User: The target is EthD, an ethyl tert-butyl ether degradation protein: MYRLTVLYPPPVDPDHFRTYYEEKHLPLARRLPNLRAMTYSLAVTGLARESPYFAIWAADFESAEVMQEALDSAVGRQLTADVPNYATGGALILHYPLHND

The starting minibinder is: SEEEEKEGLEYAEEVLREYIEKGYLDNLPAPEDNTVSILVKRKKNGNKYRVVYRYNVKEKEAVLISVEKL

A model of the two together, with the target as the first chain:
Amino acid sequence: MYRLTVLYPPPVDPDHFRTYYEEKHLPLARRLPNLRAMTYSLAVTGLARESPYFAIWAADFESAEVMQEALDSAVGRQLTADVPNYATGGALILHYPLHND
Amino acid sequence: SEEEEKEGLEYAEEVLREYIEKGYLDNLPAPEDNTVSILVKRKKNGNKYRVVYRYNVKEKEAVLISVEKL
Repeated sequence: MYRLTVLYPPPVDPDHFRTYYEEKHLPLARRLPNLRAMTYSLAVTGLARESPYFAIWAADFESAEVMQEALDSAVGRQLTADVPNYATGGALILHYPLHND
Repeated sequence: SEEEEKEGLEYAEEVLREYIEKGYLDNLPAPEDNTVSILVKRKKNGNKYRVVYRYNVKEKEAVLISVEKL
């Protein structure tokens, strides 16, 4: 499994973020090709200190190659371009392999 | 264009300084290659960018890899 993660620093308008994200962005994200799992939270809390992130999103793919193909698709390109429309604090994108124990 | 490239690079440096100051890079997962993509919109002109950094978690330092206008 290979995971794509997006971390969202605090936006200027959290209510707009929540509404746009759930009504516009997430329906598009669910259309990513070859998506194995998708999870998110709009209630990120820090351990021992305040979280620098307002929200988190994660998606699982079979491999890094499958993830890249999804991002290069028409849907993937739309998603990338859409993020700055609601994420006024920006968005950090990371990806990494998953190891099961 | 060179003007667009220069503008994008200048903004990417600005974003990086802000992100380091605010601690947004401090608690990142340990990525395999420590590469981070940041999606941002510059309020001044509405331009959207994908900015790629290599981030050193130990030193809390980032090196700009690329800037792409979306």

How does it sit?

Model: Its first strand pairs with a target strand, S37 and L39 making backbone hydrogen bonds to target I93 and A91. Binder Y19 and Y24 lie against target P9, while L28, P29 and V36 cover target L94. All structures and outcomes here are computed, not measured.

User: With that as the reference, what does the swap K41E do?

Model: K41 only grazes target P84. Predicted affinity is about unchanged, so the reference stays. Glutamate rests against that proline, while contacts gained and lost elsewhere may cancel out.

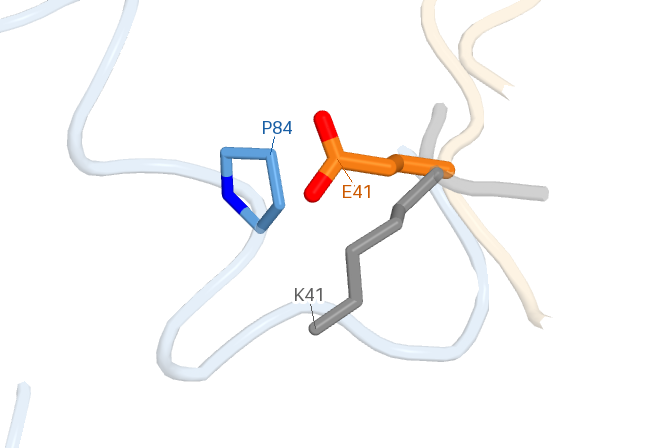
K41E beside target P84, with the old side chain gray, the new one orange and target residues blue. Throughout, dashed lines are the polar contacts of just the one model drawn; a bond that most other predictions lack is treated as absent in the text.

User: And K41E together with N27D and E32S?

Model: N27 brushes target R49, P52 and Y53, and E32 touches target P97. This variant outperforms in silico and becomes the reference. S32 hydrogen-bonds to target Y2 and pairs backbones with target H95, while D27 has no steady contact. The small serine may let the loop approach more closely, though its effect is not isolated.

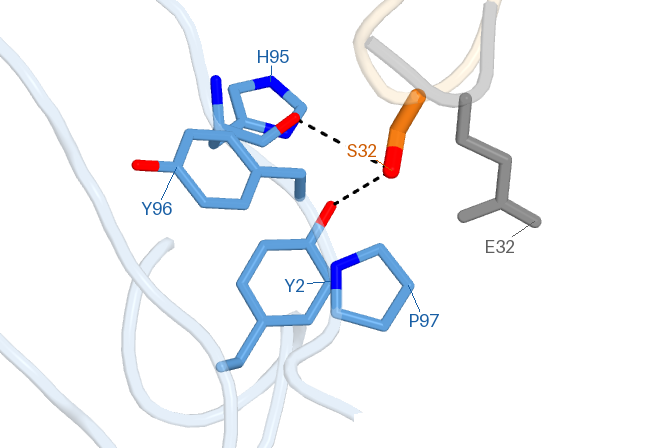
E32S with target Y2, H95, Y96 and P97.

User: What about Y19T?

Model: Y19, on the helix, contacts target P9 and L92 and hydrogen-bonds to the backbone of target G89. The swap is expected to reduce affinity sharply, and no reliable pose emerges. Threonine is probably too short for either job.

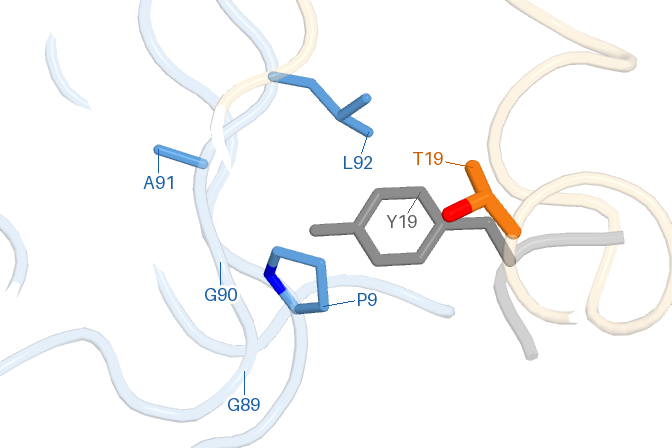
Y19T with target P9, G89 and L92.

User: How does R42L fare?

Model: R42, on the first strand, hydrogen-bonds to the backbone of target T88. The predicted effect is strongly negative, leaving the binder's placement uncertain. Leucine's side chain cannot donate a hydrogen bond, which may be why.

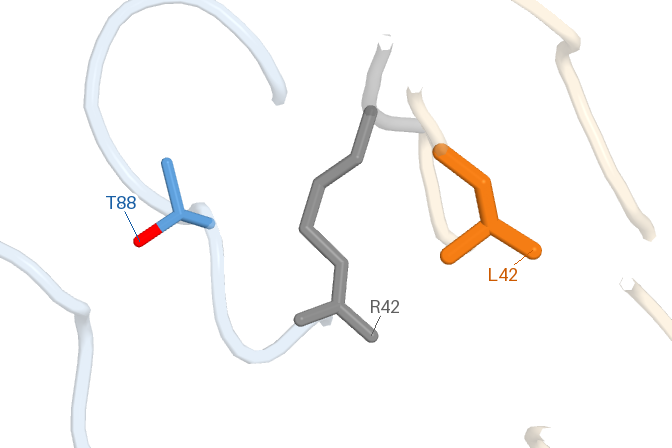
R42L near target T88, laid onto the reference pose.

User: Suppose S32N, S37T and I38Y come together?

Model: S32 bonds to target Y2 and H95, S37 pairs with target I93, and I38 touches target L92. The variant underperforms badly in silico, with no dependable pose. All three side chains grow, so crowding is plausible.

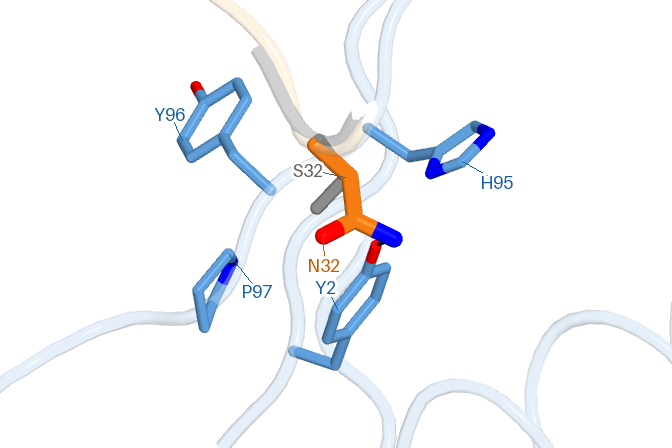
S32N with target Y2, H95, Y96 and P97.

User: What of S37P, E41P and R42Q?

Model: These strand residues meet target I93, P84 and T88, respectively. The set is expected to hurt greatly, and the complex is not confidently modelled. Proline lacks the backbone NH used in strand pairing, a likely problem, though losing arginine may contribute.

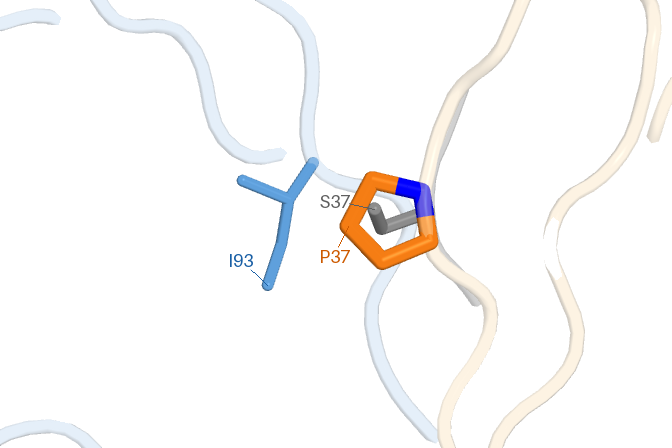
S37P near target I93, laid onto the reference pose.

User: And S32E, I38V and I65E?

Model: S32 engages target Y2 and H95, I38 meets target L92, and I65, on the third strand, has no steady contact. The predicted effect is negative. E32 returns to target P97 without serine's hydrogen bonds, V38 keeps its partner, and P31 and V40 lose theirs. The missing bonds are one possible cause.

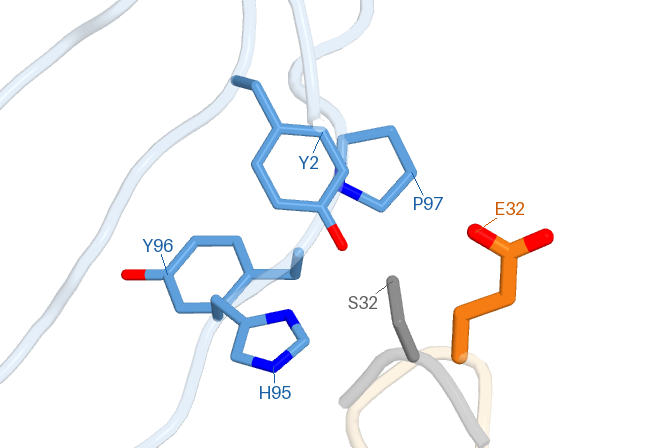
S32E with target Y2, H95, Y96 and P97.

User: How about V36I, E41D and K48N?

Model: V36 touches target L92 and E41 target P84, while K48 has no stable partner there. Together the swaps are expected to reduce affinity. I36 additionally reaches target L94 and D41 keeps the proline contact, so the contacts do not explain the decline.

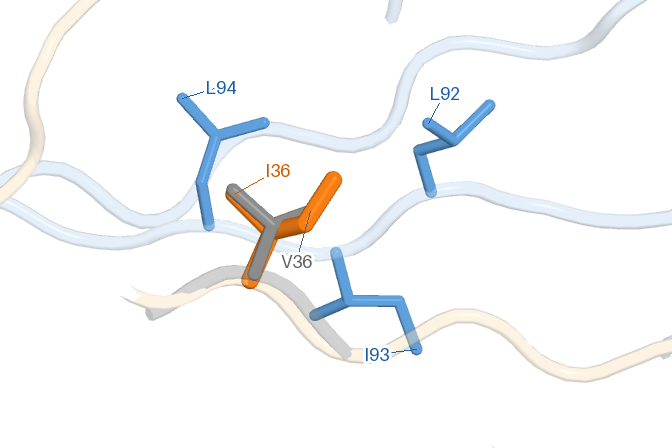
V36I with target L92, I93 and L94.

User: What does P31G do?

Model: P31 sits in the loop against target L94. Glycine is expected to hurt considerably, with no trustworthy pose. It probably both removes a nonpolar contact and loosens the loop.

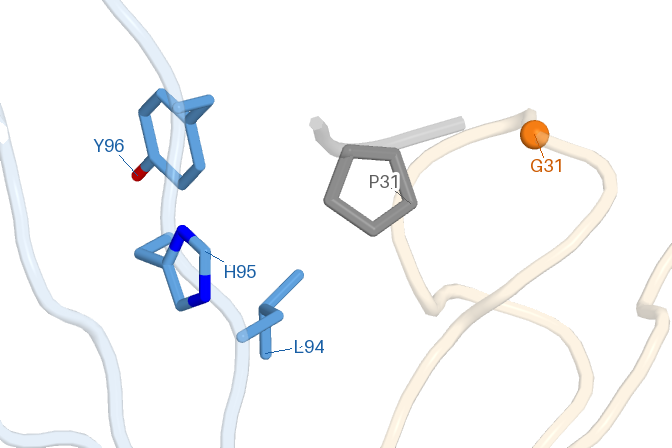
P31G near target L94, H95 and Y96, laid onto the reference pose.

User: And L28G, E41L and R42E?

Model: Loop residue L28 skims target L7, Y53 and L92, while E41 and R42 meet target P84 and T88. This variant underperforms heavily in silico and cannot be placed reliably. Losing arginine's hydrogen bond would fit the R42L result, but the other swaps may matter too.

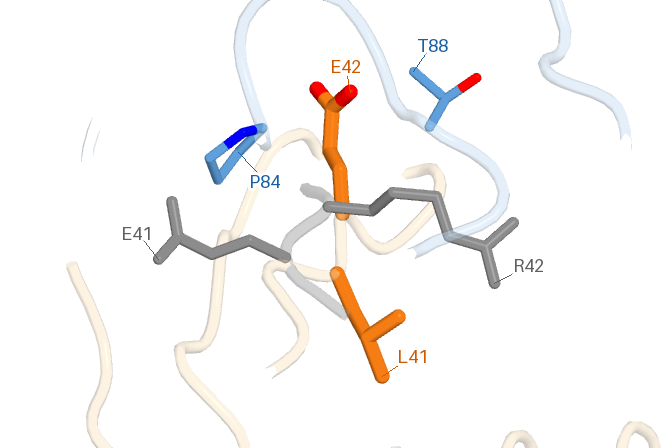
R42E and E41L near target P84 and T88, laid onto the reference pose.

User: What about L28A, L39Y and E41N?

Model: L28 and E41 sit as just described, and L39 rests on target V83 while pairing with target A91. Affinity is expected to drop steeply, and no clear pose results. Tyrosine may be too bulky beside the target helix, though the blame cannot be divided.

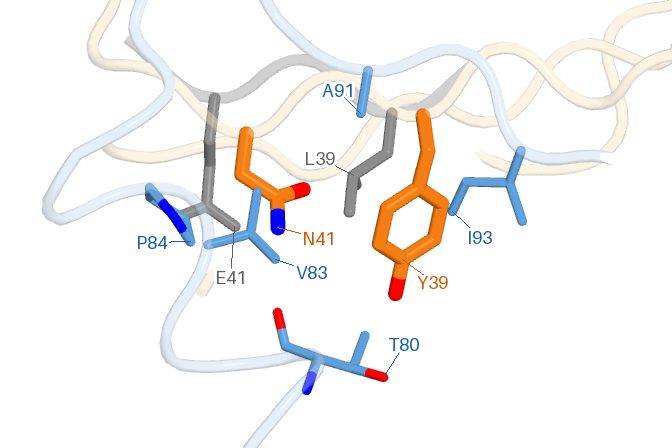
L39Y and E41N with target V83, P84 and A91.

User: What happens with Y53F on the binder?

Model: Binder Y53, on the second strand, makes no steady target contact. The swap is expected to enhance affinity and joins the reference. F53 makes none either, but L28 now settles against target L92. Removing the hydroxyl may adjust the binder's own packing.

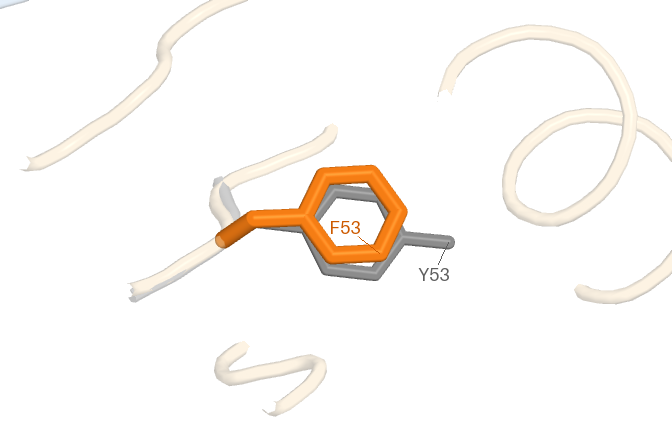
Binder Y53F, with no target residue close enough to draw.

User: And E41M?

Model: E41 lies against target P84. Methionine underperforms in silico. It keeps that contact, while S32 loses its packing against target H95. Simply touching the proline is apparently not all that matters here.

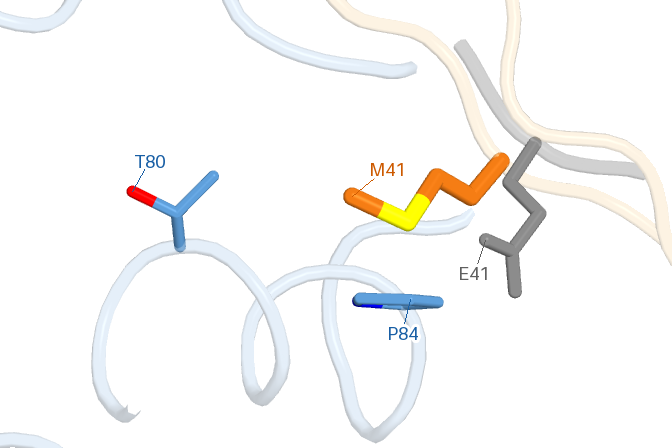
E41M with target T80 and P84.

User: How does Y11L fare?

Model: Y11, on the helix, has no lasting target contact. The predicted effect is positive, making this the reference. Leucine has none either, so contacts offer no explanation, though its preference for helices might steady the fold.

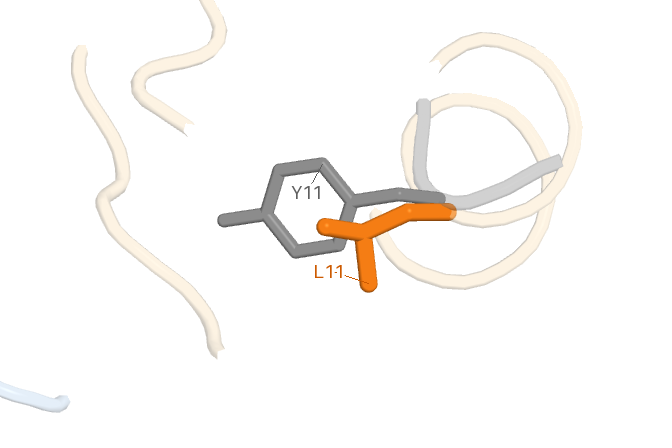
Y11L, with no target residue close enough to draw.

User: What of Y24V, D26E and E41F?

Model: Y24 covers target P9, P10 and P52, and its backbone bonds to target Y53. D26 grazes target R49, and E41 meets target P84. The combination is expected to hurt severely. V24 keeps the bond and target P9 but trades the other two prolines for target L92, which Y19 loses. E26 makes only glancing contact, and F41 adds target V83. Losing the ring against the prolines may outweigh the gains.

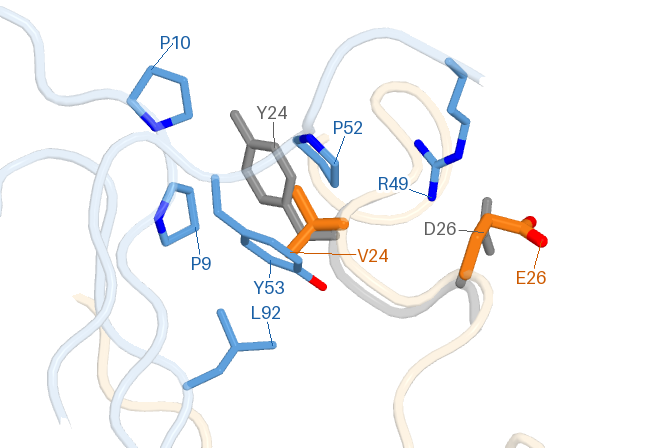
Y24V and D26E with target P9, P10, R49, P52 and Y53.

User: And L28G, L39F and E41Q?

Model: The old side chains touch target L92, V83 and P84, respectively. The predicted effect is markedly negative, with no settled pose. As before, trimming L28 and putting a ring at 39 may cost packing and crowd the strand, but neither is tested alone.

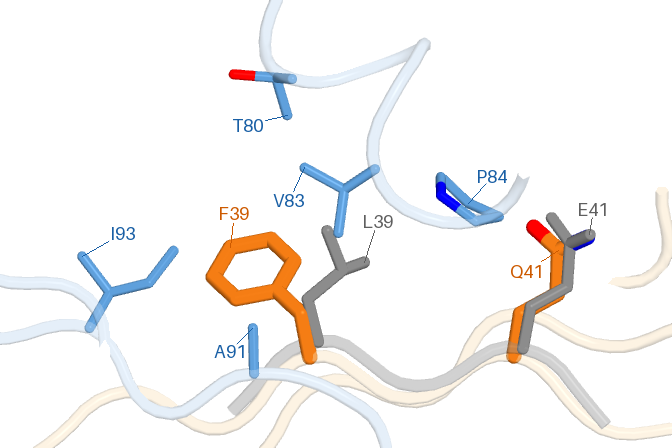
L39F and E41Q with target V83, P84 and A91.

User: How about Y24L, E41N and R42S?

Model: Y24 spans target P9, P10 and P52, E41 touches target P84, and R42 bonds to target T88. The variant underperforms by a wide margin in silico, and its docking is uncertain. It plausibly weakens two anchors at once, the ring and the arginine.

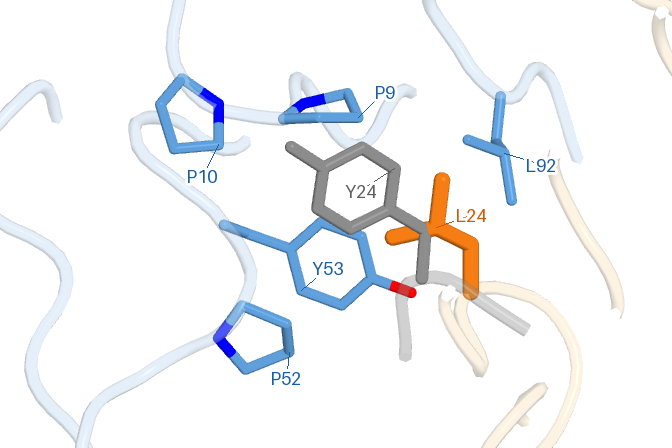
Y24L with target P9, P10, P52 and Y53.

User: Which design comes out best?

Model: The one carrying Y11L, N27D, E32S, K41E and Y53F: SEEEEKEGLELAEEVLREYIEKGYLDDLPAPSDNTVSILVERKKNGNKYRVVFRYNVKEKEAVLISVEKL

It far outperforms the start in silico. Its interface is confidently modelled and includes a salt bridge from D27 to target R49.

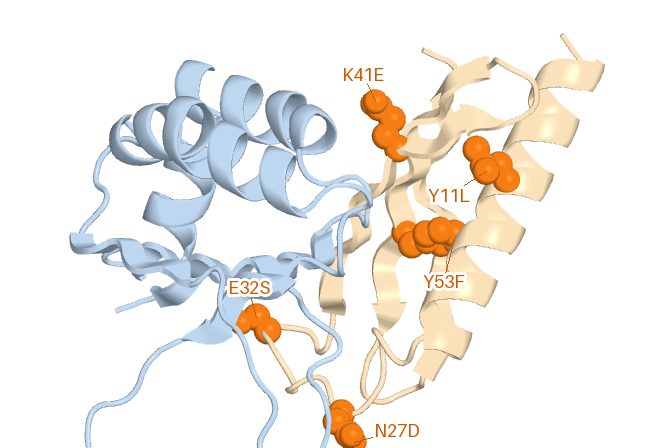
The final complex, target pale blue and binder pale orange, with side chains that differ from the start as orange spheres.

User: So what does this target want from a binder?

Model: The predictions favor backbone pairing with target A91, I93 and H95 through binder L39, S37 and a small, polar S32. Nonpolar L28, P29, P31, V36 and I38 cover target L92 and L94. Single swaps support tyrosine at 19 for packing and hydrogen bonding, proline at 31, and arginine at 42 to reach the target backbone. Combined swaps suggest, less firmly, an aromatic ring at 24 against the target's prolines and leucine at 39. Glutamate is preferred to methionine at 41, and away from the interface L11 and F53 are expected to help.

The predictions disfavor shortening the anchoring side chains or putting glycine in the loop. On the evidence of combined swaps only, they also disfavor proline or bulky rings in the pairing strand.